# Reshaping a minibinder for a MoaD/ThiS family protein

The target, a MoaD/ThiS family protein from Chloroflexota: MPSFRIPTPLRPYTGSKAEIAVAGDTVGAALQDLTRQYPDLHKHLYAESGELRSFVNIFLDQENVRFLQGTATAVKESDQLRIVPSMAGGQEIFPRIHANHAKIKIELAEIREIGG

The starting binder, 68 residues in four helices: SRRIRRIFEVLKEAYDPEMVDMFMRMVLRAAERGDEREVRRLFERRRFIYNPKILDMMREIVLQEMRS

The two are predicted to dock like this:
Amino acid sequence: MPSFRIPTPLRPYTGSKAEIAVAGDTVGAALQDLTRQYPDLHKHLYAESGELRSFVNIFLDQENVRFLQGTATAVKESDQLRIVPSMAGGQEIFPRIHANHAKIKIELAEIREIGG
Amino acid sequence: SRRIRRIFEVLKEAYDPEMVDMFMRMVLRAAERGDEREVRRLFERRRFIYNPKILDMMREIVLQEMRS
Repeated sequence: MPSFRIPTPLRPYTGSKAEIAVAGDTVGAALQDLTRQYPDLHKHLYAESGELRSFVNIFLDQENVRFLQGTATAVKESDQLRIVPSMAGGQEIFPRIHANHAKIKIELAEIREIGG
Repeated sequence: SRRIRRIFEVLKEAYDPEMVDMFMRMVLRAAERGDEREVRRLFERRRFIYNPKILDMMREIVLQEMRS
């Protein structure tokens, strides 16, 4: 069965499990099965419109499905899917991300100048 | 690749370590091949996930490291 890797902040809604086996031959079907198993996830992944929230990204192995066929992307039994919040709204799920950007920019500038 | 690994360690201060490690491994593999087009693609396709200014700085460092 394919699996979903659950990001740490969402694990309270999956019984603390980091990886959930799912059914479905497309990304969309796999997402529906995930939220069927764990209904409390639904509001974190889907907007009231029924569409995925714009800040929720789904990776099939190493590629964002937005660059494939989106939710129609085919899924095999050996595939691993990942739920990944984007910066644009990920602050609701990952608020720490925004607070560290200024520090990161300073550190990167230093690495560029002195070779690390 | 030491400088490349260092900038990805910095990225983990704000982003999920598992995702960052996956991203780093792909960039290192492309950099070892000298594949600048793939490096640019990897960074471009993640601008929705990571802060774009941070990505631009990292890409510049990776490309400079590949050319030195």

The target's site combines a helix bearing hydrophobic Ile104, Leu108 and Ile111, a sheet exposing Phe59 and Val84, and neighbouring loops. All structures and effects on binding here are computational judgments, not measurements. Each candidate modifies the best design so far, the baseline.

## The sheet, loops and helix face

The first candidate combines Phe48→Met, Asn51→Val and Met57→Gln. The original residues touch, respectively, target Arg66 and Met87; Met87 and His101; and Lys105, Leu108 and Ala109. The result is predicted to bind about as tightly as the baseline and is set aside. Met48 loses a backbone hydrogen bond to target Met87, but Gln57 makes one to target Lys105, perhaps compensating.

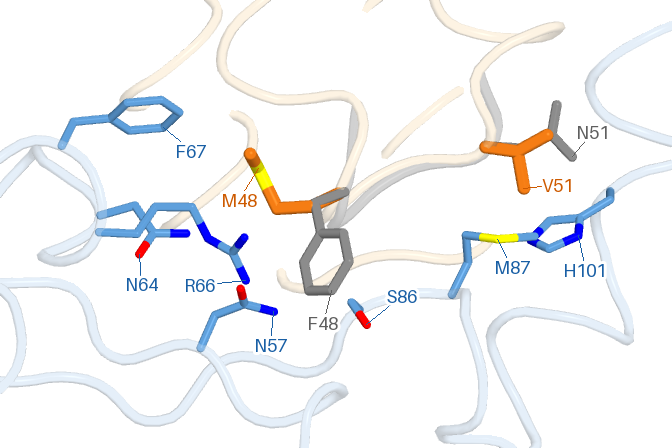
Phe48→Met and Asn51→Val, old side chains gray and new orange, with target Arg66, Met87 and His101 in blue. Here and below, any dashes link polar atoms that lie close in one sampled model; the text goes by what most predictions agree on, which may be fewer bonds.

Ile7→Met, Glu13→Tyr and Met22→Ser alter packing against target Leu108 and Ile111, a salt bridge to Lys103, and contact with Gln62. There is reason to expect weaker binding. The binder cannot be placed reliably, leaving the cause uncertain.

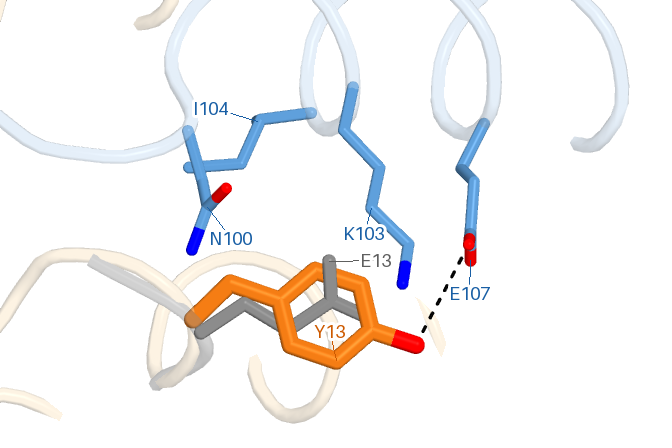
Glu13→Tyr near target Lys103 and Glu107.

Ala14→Trp, Glu18→Trp and Ile49→Tyr replace residues that touch target Ile97, pair with Arg5 and Arg82, and cover Phe59 and Val84. The thing to know is that they greatly weaken the predicted interaction. No dependable arrangement emerges; added bulk and lost charge pairing are plausible causes.

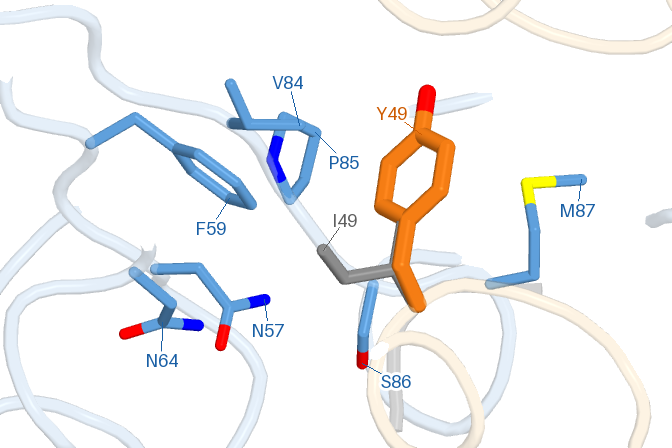
Ile49→Tyr near target Phe59, Val84 and Met87.

Arg3→Met and Arg41→Gln remove positive charges, one lying against target Ile111 and Gly115, the other paired with Glu63. Compared with the baseline, they produce looser computed binding. Met3 keeps only target Gly115 and Gln41 has no lasting partner, so either loss could matter.

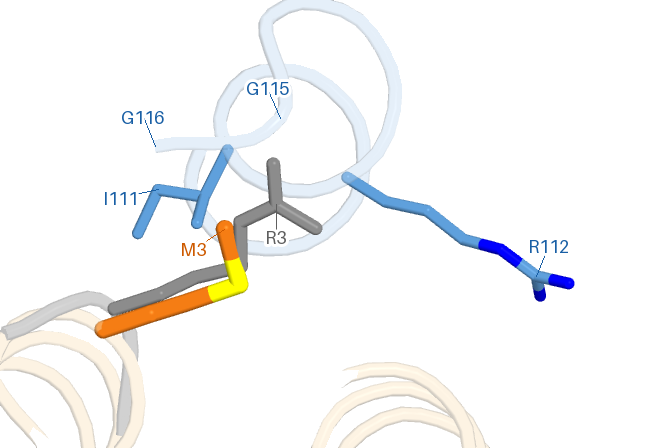
Arg3→Met near target Ile111 and Gly115.

Met22→Gln and Pro52→Ala change residues resting on target Gln62 and Met87. They may render the binder less potent, according to the prediction. The modelled complex is too uncertain to show why.

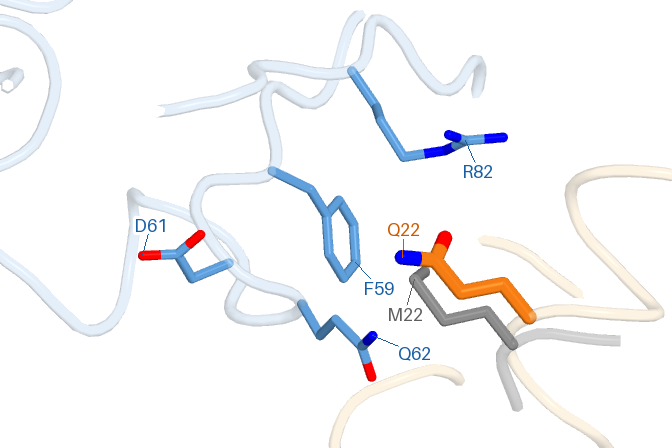
Met22→Gln near target Phe59 and Gln62.

Next come Phe48→Val, beside target Arg66; Ile54→Phe, against His101, Ile104 and Lys105; and Met58→Val, against Leu108. The resulting binder is predicted to be looser. Phe54 additionally reaches target Leu108, but binder Glu13 and Tyr15 lose hydrogen bonds, suggesting that the ring may shift the fit.

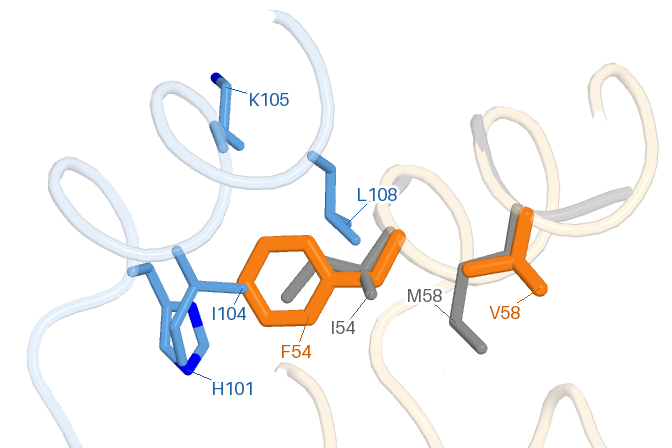
Ile54→Phe and Met58→Val near target Ile104, Lys105 and Leu108.

Phe48→Thr and Met57→Val shrink side chains touching target Arg66 and the helix around Leu108. Binding is expected to be neither stronger nor weaker, so the starting design remains the baseline. Val57 retains only target Leu108, a loss possibly offset by new hydrogen bonds from binder Thr48 and Asn51 to target Ser86 and His101.

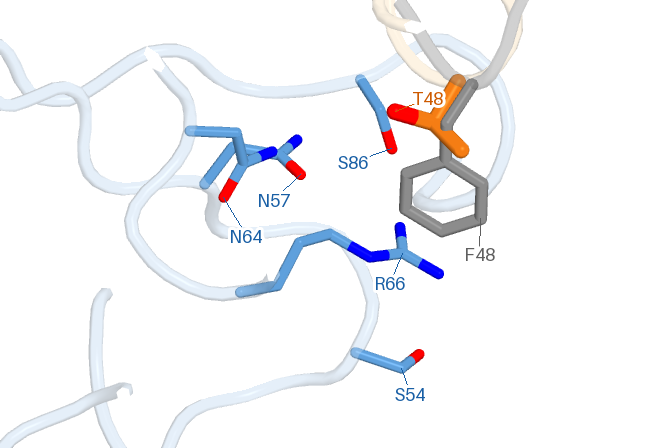
Phe48→Thr near target Arg66 and Ser86.

Met19→Val and Met57→Leu put branched side chains where methionines meet target Val84 and the patch of Lys105, Leu108 and Ala109. Together they strengthen the predicted interaction, and both enter the baseline. Those contacts persist except Ala109, and binder Ile61 now reaches target Leu108. Less flexible side chains may cost less to immobilize, though neither change is isolated.

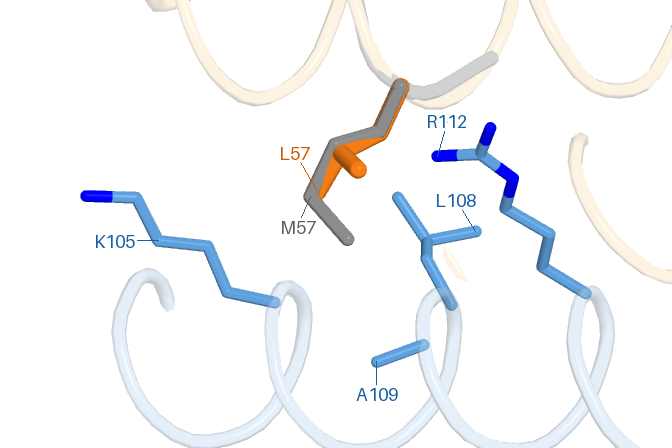
Met57→Leu near target Lys105 and Leu108.

Val19→Met and Leu57→Met restore the methionines facing target Val84 and Leu108, while Phe48→Asn removes a ring from target Arg66 and Phe67. This produces roughly equivalent computed binding, and the baseline stands. Asn48 hydrogen-bonds to target Asn57 and Met87, while binder Ile49 loses its backbone bond to Met87. Polar contacts may substitute for aromatic packing here.

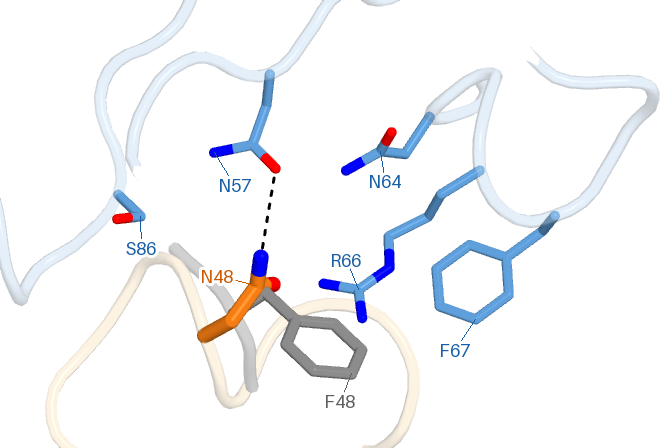
Phe48→Asn near target Asn57, Arg66 and Phe67.

## Around target Phe59 and Ile104

Ala14→Gly, Met26→Leu and Arg46→Trp come together. Ala14 grazes target Ile97, His101 and Ile104; Met26 rests on target Gln62, whose backbone accepts a hydrogen bond from Arg46. The prediction is a far more potent binder, and all three changes join the baseline.

Gly14 makes only glancing contact, Leu26 keeps target Gln62, and Trp46 lies against target Phe59. Binder Tyr15 also gains target Met87 and Ala99. Covering an exposed phenylalanine with tryptophan's broad ring is an attractive explanation, but glycine could also help the adjoining loop settle, so the credit belongs to the group.

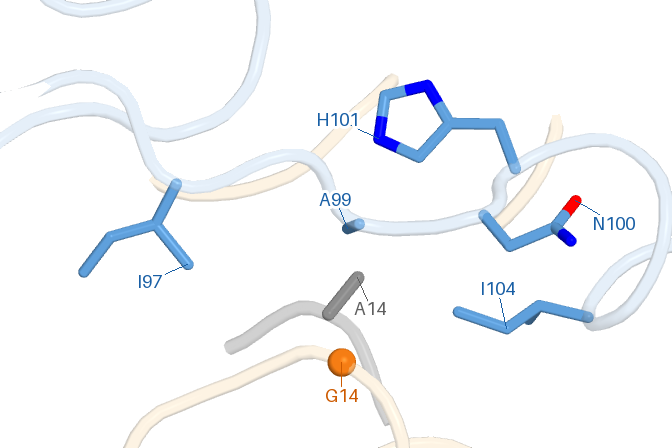
Ala14→Gly near target Ala99, His101 and Ile104.

Now consider Gly14→Trp, Asn51→Gly and Leu57→Trp, at positions that skim target Ala99 and Ile104, touch His101, and meet Lys105 and Leu108. The resulting binder is modelled as looser. Both tryptophans add contacts, but Gly51 disengages, and binder Glu13 and Glu60 lose their salt bridges to target Lys103 and Arg112. The extra bulk may displace more useful interactions.

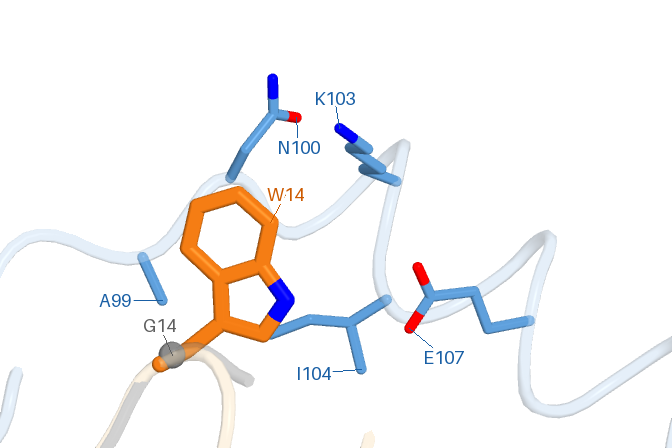
Gly14→Trp near target Ala99, Asn100, Lys103 and Ile104.

## The charged edges and their neighbours

Ile7→Met, Glu13→Lys and Arg45→Gly alter packing against target Leu108 and Ile111, and salt bridges to Lys103 and Glu63. There is reason to expect weaker binding. Lys13 finds target Glu107, but Met7 loses target Ile111 and Gly45 cannot pair with target Glu63. Glycine may also destabilize the binder's third helix.

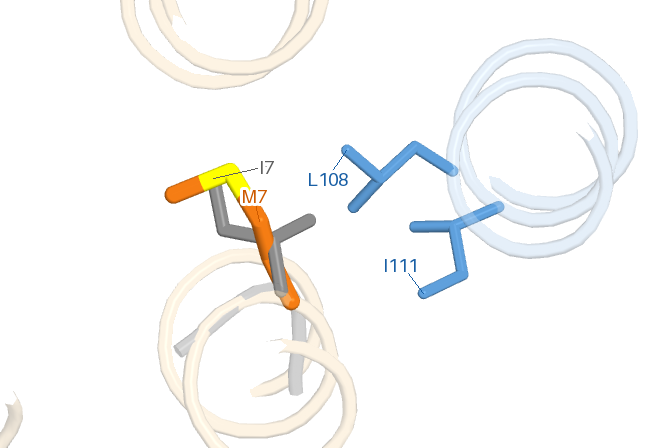
Ile7→Met near target Leu108 and Ile111.

Glu13→Arg, Glu32→Arg and Leu57→Met change the partner of target Lys103, a residue without stable target contact, and the leucine against target Lys105 and Leu108. They leave the predicted interaction essentially alone and are not kept. Arg13 pairs with target Glu107, Arg32 stays unengaged, and Met57 adds target Ala109. With oppositely charged partners nearby, position 13 seems to accept either charge.

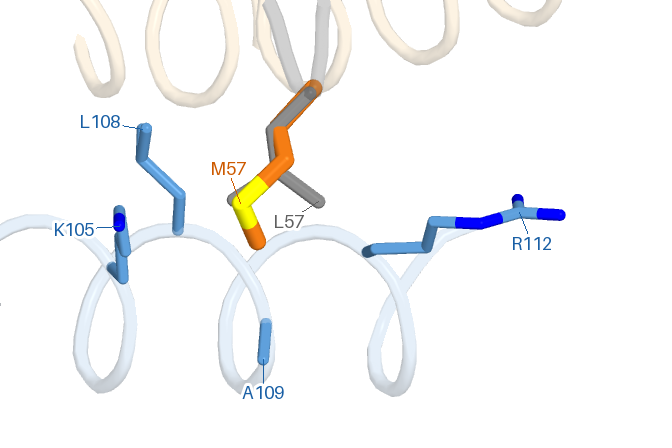
Leu57→Met near target Lys105, Leu108 and Ala109.

Glu13→Phe, Leu26→His and Arg45→Leu replace the partners of target Lys103, Gln62 and Glu63. Against the baseline, they produce much looser computed binding. The binder's placement is unresolved, although neither phenylalanine nor leucine could preserve a salt bridge, which may contribute.

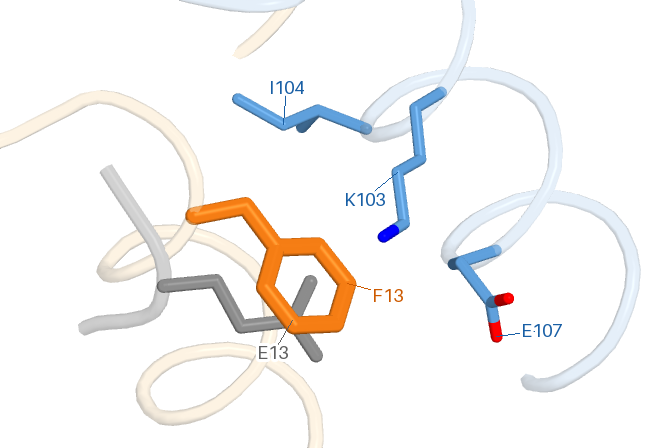
Glu13→Phe near target Lys103, Ile104 and Glu107.

Arg45→Phe and Ile61→Val change residues meeting target Glu63 and Phe67 in the loop and Arg112 on the helix. They may render the binder far less potent, by prediction. Packing against target Phe67 and Arg112 survives, but the Glu63 salt bridge disappears and binder Tyr15 leaves target Ala99. Aromatic contact seems a poor substitute for the charge pair.

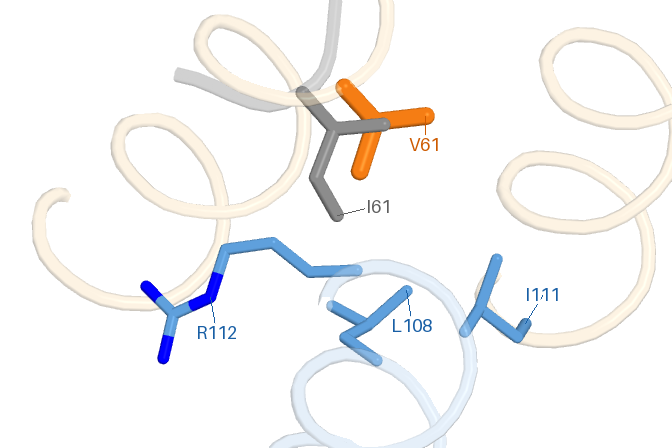
Ile61→Val near target Leu108, Ile111 and Arg112.

Val10→Ser changes a residue nestled among target Ile104, Glu107 and Leu108, while Arg45→Met replaces the partner of target Glu63 and Phe67. This candidate is predicted to be a far looser binder. Met45 touches target Phe59, Glu63, Asn64 and Phe67 without pairing charges, and small, polar Ser10 hardly reaches the helix. Lost hydrophobic burial and lost electrostatic attraction could both contribute.

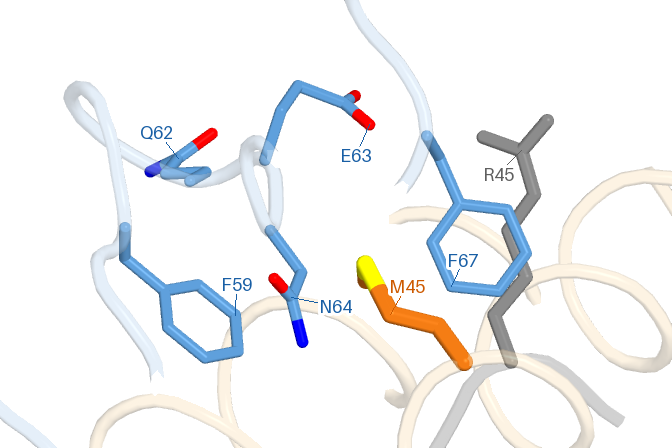
Arg45→Met near target Phe59, Glu63, Asn64 and Phe67.

Glu32→Arg and Lys53→Glu reverse the charges of an unengaged residue and one just brushing target Lys105. Binding is expected to stay about the same, so neither is adopted. Arg32 still has no partner, while Glu53 forms a salt bridge with target Lys105, perhaps gaining too little to outweigh the cost of shedding water.

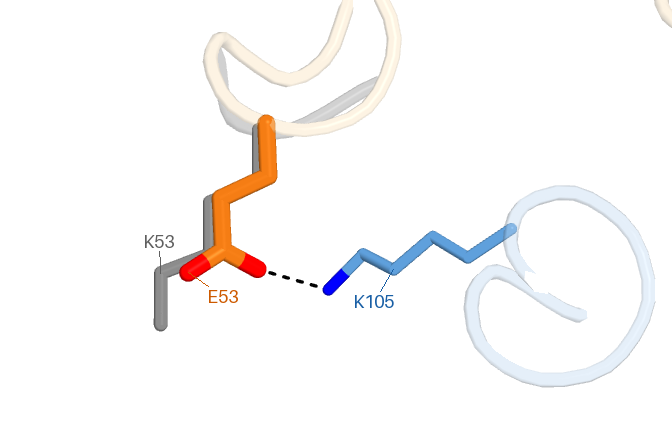
Lys53→Glu near target Lys105.

## The whole interface

The best design carries Ala14→Gly, Met19→Val, Met26→Leu, Arg46→Trp and Met57→Leu. Its interface is confidently modelled, and it is predicted to bind far more tightly than the starting binder.

Its sequence: SRRIRRIFEVLKEGYDPEVVDMFMRLVLRAAERGDEREVRRLFERWRFIYNPKILDLMREIVLQEMRS

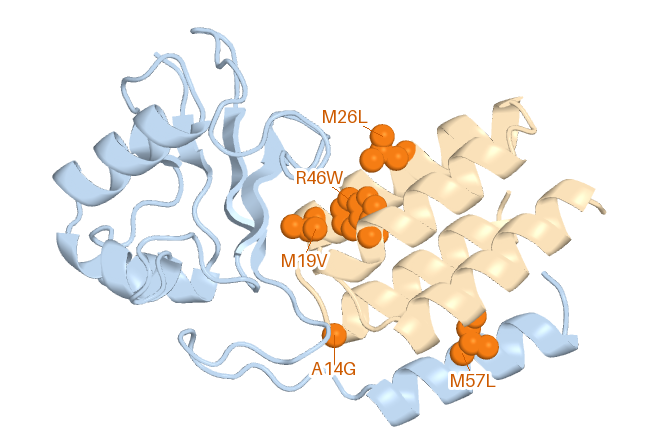
The final complex, with the target pale blue, the binder pale orange and changed side chains as orange spheres.

The predictions favor hydrophobic cover for both target surfaces. Aliphatic binder residues Ile7, Val10, Ile54, Leu57 and Met58 line the helix, while Val19, Ile49 and aromatic Trp46 cover target Val84 and Phe59. Binder Met22 and Leu26 lie against target Gln62, and a small residue at position 14 appears to suit the approach to Tyr15, which hydrogen-bonds to target His101.

Around this core, they favor keeping complementary charges: binder Arg41 and Arg45 for target Glu63, binder Glu18 for target Arg5 and Arg82, and binder Glu60 for target Arg112. Position 13 appears to take either charge, and position 48 tolerates several side chains.

They disfavor uncharged replacements for Arg45, serine at position 10, and bulky rings at positions 14, 49, 54 and 57. Because those changes always came with others, each warning remains an inference.